Scientist: The target is a NifU N-terminal domain-containing protein from Mycoplasmatota, of a family associated with iron-sulfur cluster assembly. Its sequence, possibly a single domain, is: MSHYTQPRYKKNLAGEKFIKYGQTCADYLEFKYTLDENKIINLHFDAKGCAFMIASTDLLIEHFIGKNKEQILNFIDKYENFIKNGGNEQLENELGKLAIFKNVNEHPNRYFCATLFSSAIKEKLNE

The starting design is a 71-residue minibinder: SRRQYKELAELLEELVIAAMEEVKEQIEELKKALAQSDPEEREYYRRQIEIKEQQLKELEEMLADVKKRRS

Where does it sit?

Colleague: Its two helices lie across a site formed by target helices and loops. The first covers the target's hydrophobic Ala51, Phe52, Ile100 and Phe101, while the second reaches His107, Asn109 and Arg110. All the structures and changes in binding here come from computation, with nothing measured. Each trial is compared with the template, meaning the best design so far.

Scientist: The first trial is Ala18Trp. In the binder's first helix, Ala18 rests against the target's Tyr4. What happens?

Colleague: The replacement is predicted to be neutral. Tryptophan keeps that contact and reaches the target's Thr5, so there seems to be room for a ring but little to gain. The starting design remains the template.

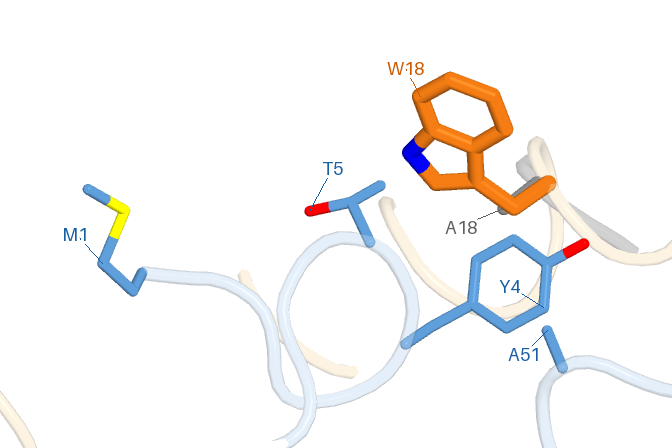
Ala18Trp near the target's Tyr4 and Thr5, with the old side chain gray, the new one orange and target residues blue. Throughout, dashed lines are the polar contacts of just the one model drawn; the text counts only contacts that most of the models share.

Scientist: Next door, the binder's Ala19 lies against the target's Phe52. What about Ala19Leu?

Colleague: That is predicted to be deleterious, so alanine stays. Leucine adds the target's Cys50 and Arg110, but the second helix loses Glu58's hydrogen bond to the target's Asn109 and Leu59's contact with Arg110. The extra bulk may nudge that helix away.

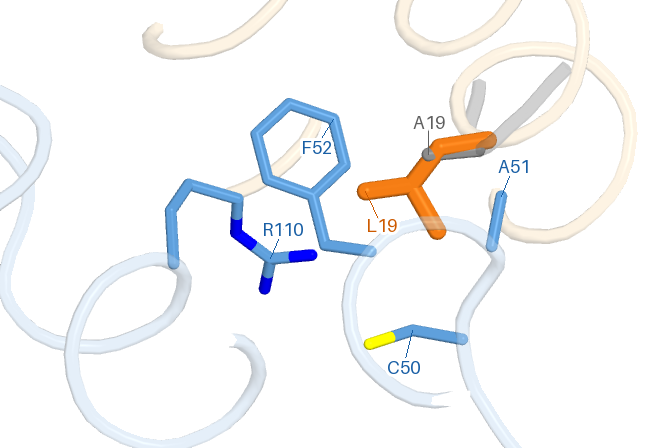
Ala19Leu with the target's Cys50, Phe52 and Arg110.

Scientist: Take Val16Phe with Glu58Leu. The binder's Val16 touches the target's Phe52, and Glu58 makes that hydrogen bond to Asn109.

Colleague: The pair is predicted to be strongly deleterious and is dropped. The binder can no longer be placed reliably, so its contacts cannot be read. Crowding near Phe52 or losing a polar partner could be responsible, but the replacements cannot be separated.

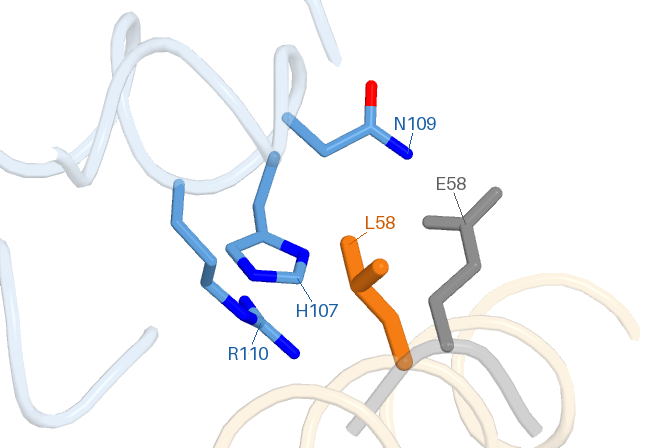
Glu58Leu with the target's His107, Asn109 and Arg110.

Scientist: And Val16Ala, shortening that same side chain beside the target's Phe52?

Colleague: The predicted effect is neutral, and the template keeps valine. Alanine only grazes Phe52, and the hydrogen bonds from the binder's Tyr5 and Glu58 to the target's Glu92 and Asn109 disappear. Apparently none of these interactions is essential here.

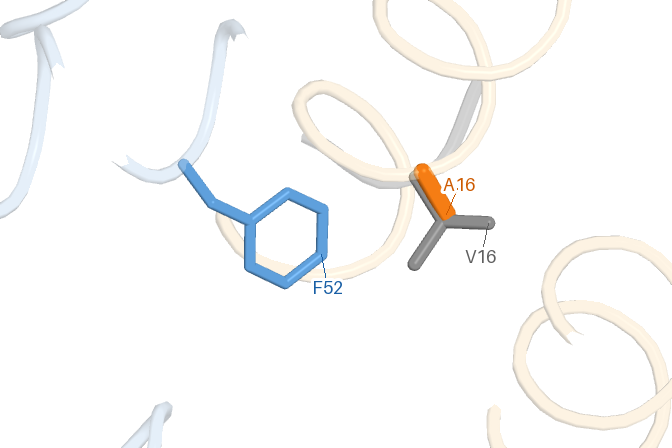
Val16Ala beside the target's Phe52.

Scientist: On the second helix, Leu59 leans on the target's Arg110. How does Leu59Asp fare?

Colleague: It is predicted to be neutral and is not kept. Aspartate forms a salt bridge with Arg110, and the binder's Gln55 engages both Arg110 and Asn109, while Glu58 loses its hydrogen bond to the latter. Gains and losses may cancel.

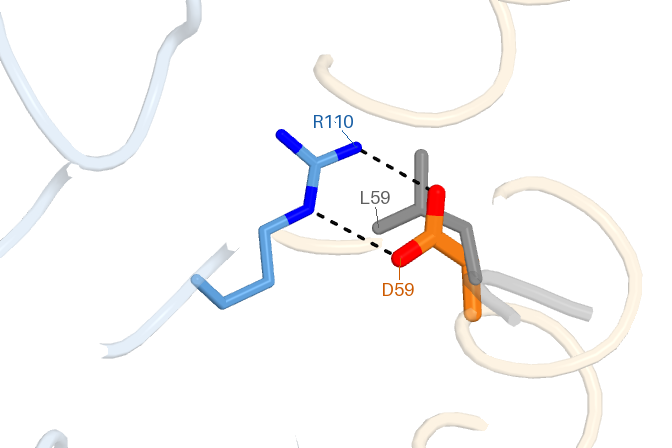
Leu59Asp beside the target's Arg110.

Scientist: What about Leu11Tyr? This first-helix leucine contacts the target's Lys97 and Ile100.

Colleague: Neutral is the prediction, so leucine stays. Tyrosine meets the same residues, suggesting that either side chain adequately covers the isoleucine and the lysine's hydrocarbon stem.

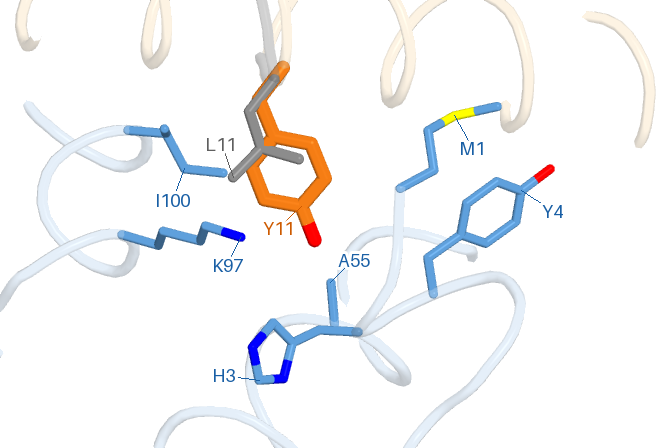
Leu11Tyr with target residues including Lys97 and Ile100.

Scientist: Now Gln4Arg with Met62Tyr. Gln4, early in the first helix, just brushes the target's Asn93. Met62, in the second, contacts the target's Phe52, His107 and Arg110.

Colleague: Together they are predicted to be beneficial, and both enter the template. Arg4 hydrogen-bonds to the target backbone at Glu92 and Gly96. Tyr62 retains methionine's partners and adds Val104, while the binder's Arg69 gains a salt bridge to the target's Glu106. Arginine's long reach and tyrosine's broad ring could each help, but neither can be credited alone.

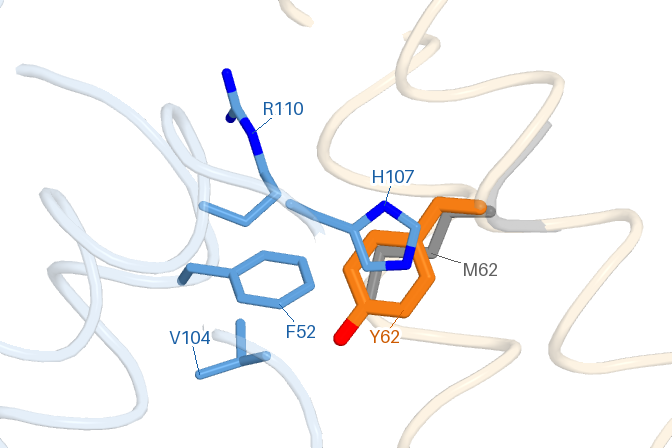
Met62Tyr among the target's Phe52, Val104, His107 and Arg110.

Scientist: Glu40, in the second helix, has no lasting contact with the target. What does Glu40Arg do?

Colleague: The charge reversal is predicted to be neutral and is left out. Arginine finds no partner either, probably because the position is too far from the interface.

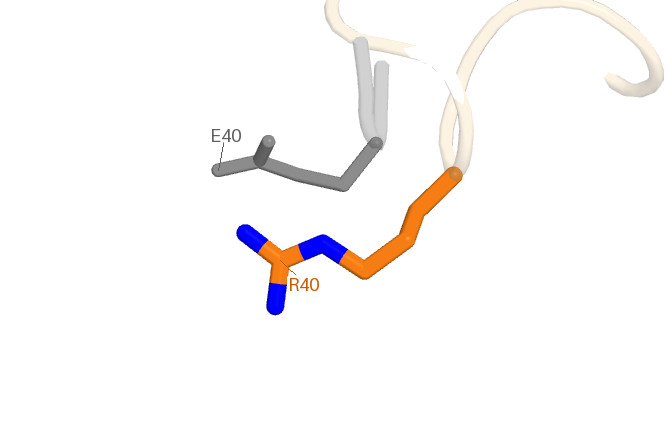
Glu40Arg, with no target residue close enough to be drawn.

Scientist: Consider Leu12Arg, where the first-helix leucine sits against the target's Phe52.

Colleague: This comes out neutral in the predictions, leaving the template unchanged. Arginine trades Phe52 for the target's Ile100, touching it and hydrogen-bonding to its backbone, and the binder's Leu8 picks up the target's Lys97. A flexible chain can apparently compensate by finding another partner.

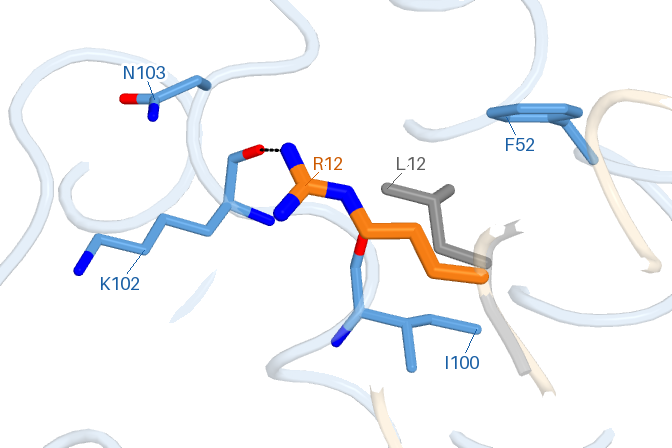
Leu12Arg near the target's Phe52 and Ile100.

Scientist: What of Leu15Phe with Glu22Lys, both in the first helix? Leu15 nestles among the target's Tyr4, Ala51, Phe52, Ala55 and Phe101, and Glu22 hydrogen-bonds to the backbone of Ala51.

Colleague: The combination is predicted to be deleterious, and neither is retained. Phe15 gains the target's Met1 and Ile100 but loses Tyr4 and Ala51. Lys22 gives up the backbone bond and only skims the target's Tyr4 and Gly49. A poorly fitting ring, the missing bond or both could explain it.

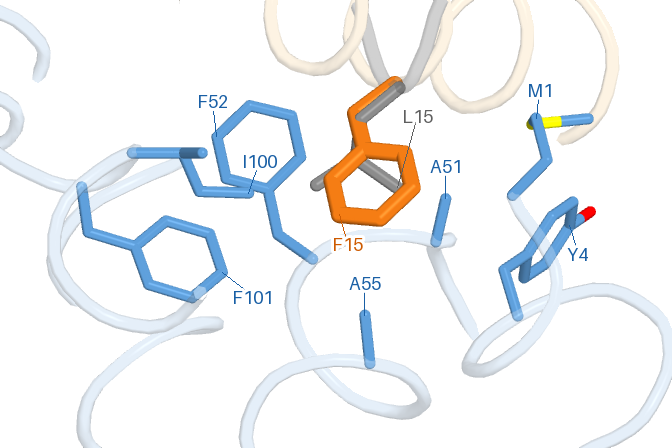
Leu15Phe among the target's Met1, Tyr4, Ala51, Phe52, Ala55, Ile100 and Phe101.

Scientist: And Glu22Gln by itself, replacing the glutamate that bonds to the target's Ala51 backbone?

Colleague: Glutamine is predicted to be beneficial and joins the template. It keeps that bond, adds hydrogen bonds to the target's Tyr4 and Gly49 backbone, and fits against Tyr4, Cys50 and Ala51. Its amide can donate as well as accept hydrogen bonds, and shedding the charge may make it easier to tuck in here.

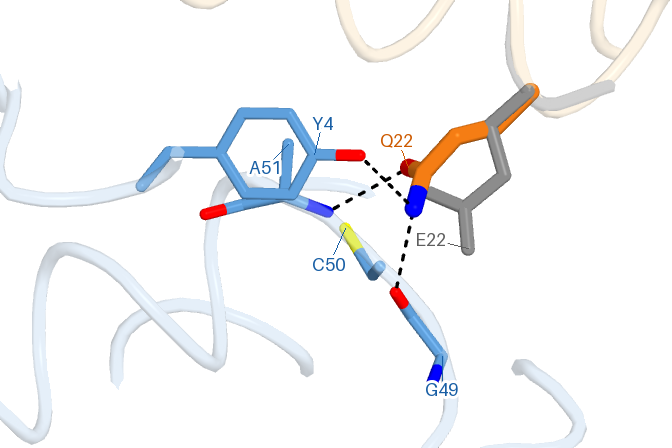
Glu22Gln with the target's Tyr4, Gly49, Cys50 and Ala51.

Scientist: The template's Arg4 bonds to the target backbone at Glu92 and Gly96. What happens with Arg4Glu?

Colleague: A deleterious effect is predicted, so arginine remains. Glutamate makes no persistent contact. It cannot donate hydrogen bonds to backbone carbonyls, and Glu92 may repel it. This supports a role for Arg4, though it does not show how much of the earlier paired gain came from it.

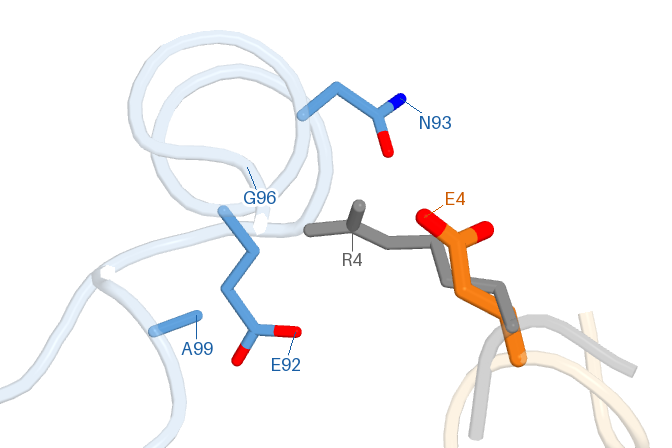
Arg4Glu near the target's Glu92, Asn93, Gly96 and Ala99.

Scientist: In the second helix, Gln55 rests against the target's Asn109. How about Gln55Asp?

Colleague: This replacement is predicted to be beneficial and is carried forward. Aspartate stays against Asn109, hydrogen-bonds to it and forms a salt bridge with the target's Arg110. The binder's Glu58 shifts its hydrogen bond to Asn109's backbone. A short acid seems well placed to serve both target residues, whereas the salt bridge from position 59 brought no net gain.

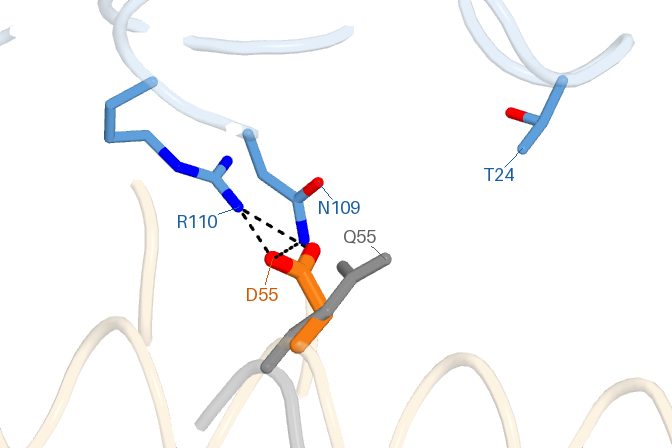
Gln55Asp with the target's Thr24, Asn109 and Arg110.

Scientist: Take Gln22Met. The binder's glutamine hydrogen-bonds to the target's Tyr4 and the backbone of Gly49 and Ala51, and touches Cys50 and Ala51.

Colleague: Methionine is predicted to be neutral, and glutamine stays. The hydrogen bonds go, but methionine lies against Gly49, Cys50 and Ala51. The binder's Gln26 now touches the target's Ala26 and bonds to Gly49's backbone, and its Lys52 meets the target's Thr24. Those contacts may compensate, or an uncharged side chain that fits may matter more than the bonds.

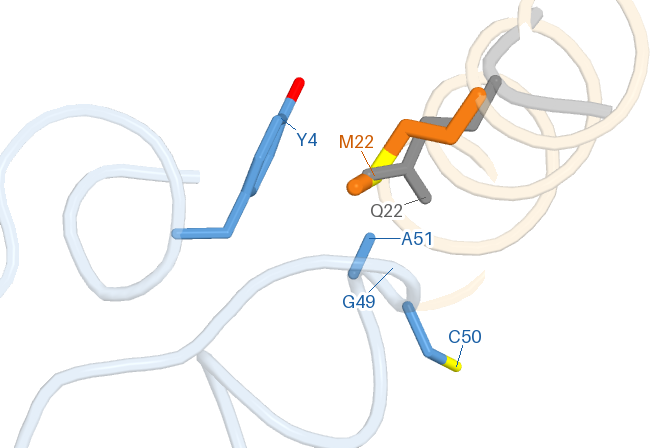
Gln22Met with the target's Tyr4, Gly49, Cys50 and Ala51.

Scientist: What about Leu12Ile with Lys52Asp? Leu12 contacts the target's Phe52, while the binder's Lys52, on the second helix, hardly reaches the target's Thr24.

Colleague: For the pair, the prediction is neutral, and neither is adopted. Ile12 touches the target's Phe52 and Ile100, Asp52 has no stable partner, and Glu58 regains a hydrogen bond to the target's Asn109. Isoleucine plausibly does leucine's job, with little lost at position 52.

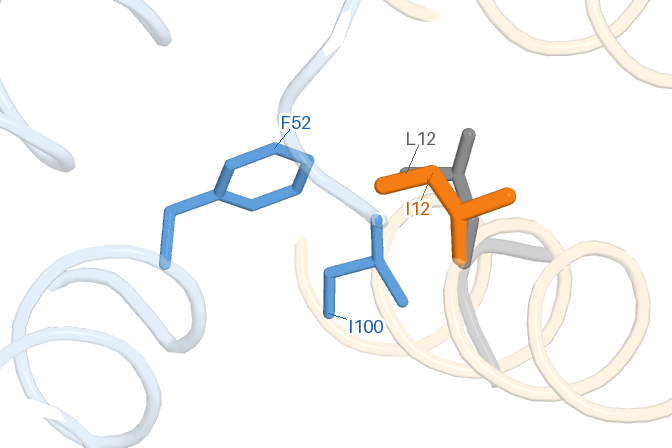
Leu12Ile beside the target's Phe52 and Ile100.

Scientist: Then Lys6Arg with Asp65Gln. Lys6, in the first helix, makes no regular target contact. Asp65, in the second, sits near the like-charged Glu106 of the target.

Colleague: They are predicted to be neutral together, so the template stands. Arg6 remains unengaged, and Gln65 hydrogen-bonds to the target's His107. However, the binder's Arg69 loses its salt bridge to Glu106, and Glu58 loses its contact and backbone bond with the target's Asn109. That may offset any relief from repulsion.

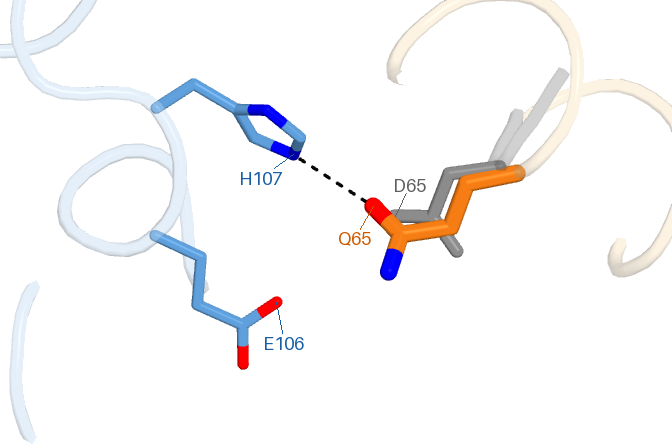
Asp65Gln near the target's Glu106 and His107.

Scientist: Leu8, in the first helix, lies across the target's Lys97 and Ile100. What does Leu8Val do?

Colleague: It is predicted to be deleterious, and leucine is retained. Valine touches Ile100 but no longer Lys97, although the binder's Glu58 gains a hydrogen bond to the target's Asn109. Valine is probably too short to cover this patch, and it also favors helices less than leucine does.

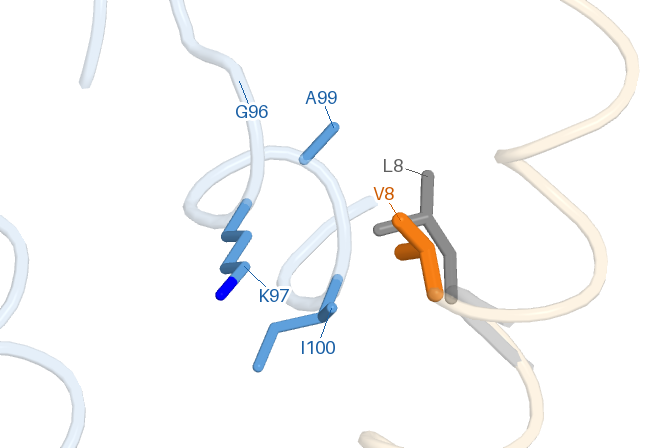
Leu8Val with the target's Gly96, Lys97, Ala99 and Ile100.

Scientist: How about Gln26Arg with Ile51Ala? Gln26, in the first helix, grazes the target's Ala26, and Ile51, in the second, has no consistent target contact.

Colleague: The predicted result is neutral, and both are set aside. Neither new side chain engages the target, which suggests these positions contribute little to the template's interface.

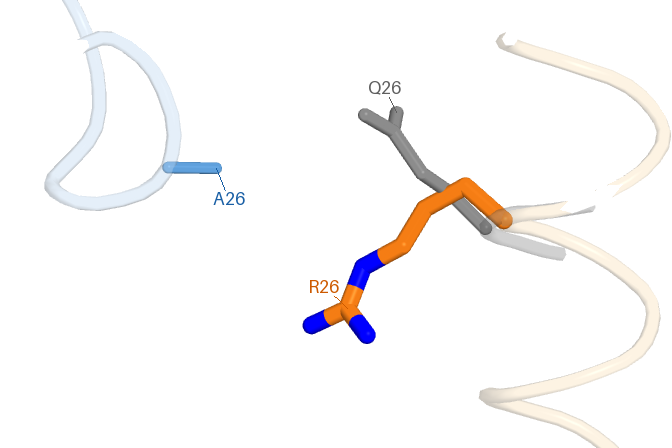
Gln26Arg near the target's Ala26.

Scientist: And Leu12Tyr, again replacing the leucine against the target's Phe52?

Colleague: Tyrosine is predicted to be strongly deleterious, so leucine stays. The ring touches the target's Phe52 and Ile100, but the binder's Glu58 loses its contacts with the target's His107 and Asn109, including the backbone bond. Since arginine and isoleucine were tolerated, a bulky, rigid ring may shift the binder where a flexible or compact chain does not. The contacts alone do not explain so large a drop.

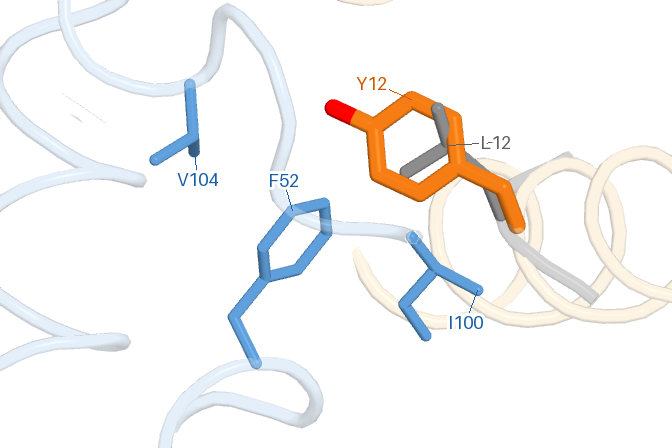
Leu12Tyr with the target's Phe52, Ile100 and Val104.

Scientist: Which design is best overall?

Colleague: The template carrying Gln4Arg, Glu22Gln, Gln55Asp and Met62Tyr. Together these are predicted to be strongly beneficial relative to the start, and the interface is modelled with confidence. Its sequence is: SRRRYKELAELLEELVIAAMEQVKEQIEELKKALAQSDPEEREYYRRQIEIKEQDLKELEEYLADVKKRRS

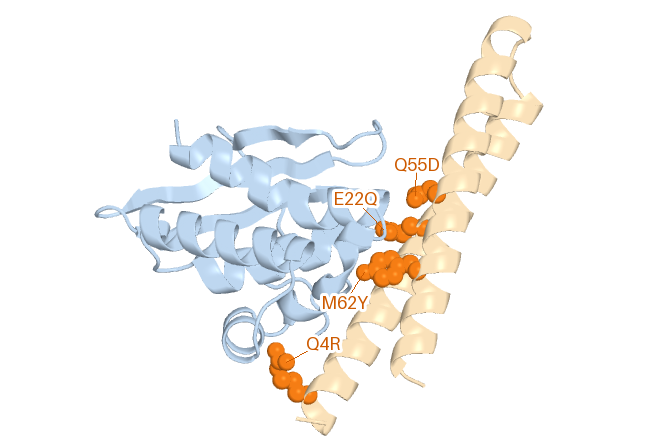
The final complex, with the target pale blue, the binder pale orange and side chains that differ from the start shown as orange spheres.

Scientist: So what does this target want from a binder?

Colleague: The predictions favor a close-fitting hydrophobic face over the target's Phe52, Ile100 and Phe101. On the binder, that means leucine's reach at 8, a compact or flexible chain at 12 and a small residue at 19. Leu15 and Tyr62 also sit in this face, though alternatives there were compared only in pairs.

Around it, the predictions favor Arg4 reaching the target backbone at Glu92 and Gly96, uncharged glutamine or methionine at 22 beside the target's Cys50 and Ala51, and Asp55 engaging the target's Asn109 and Arg110.

They argue against glutamate at 4, valine at 8, tyrosine at 12 and leucine at 19, and against pairing Val16Phe with Glu58Leu or Leu15Phe with Glu22Lys. Larger rings at 11 or 18 bring no predicted gain, so extra bulk alone does not appear to be what this site wants.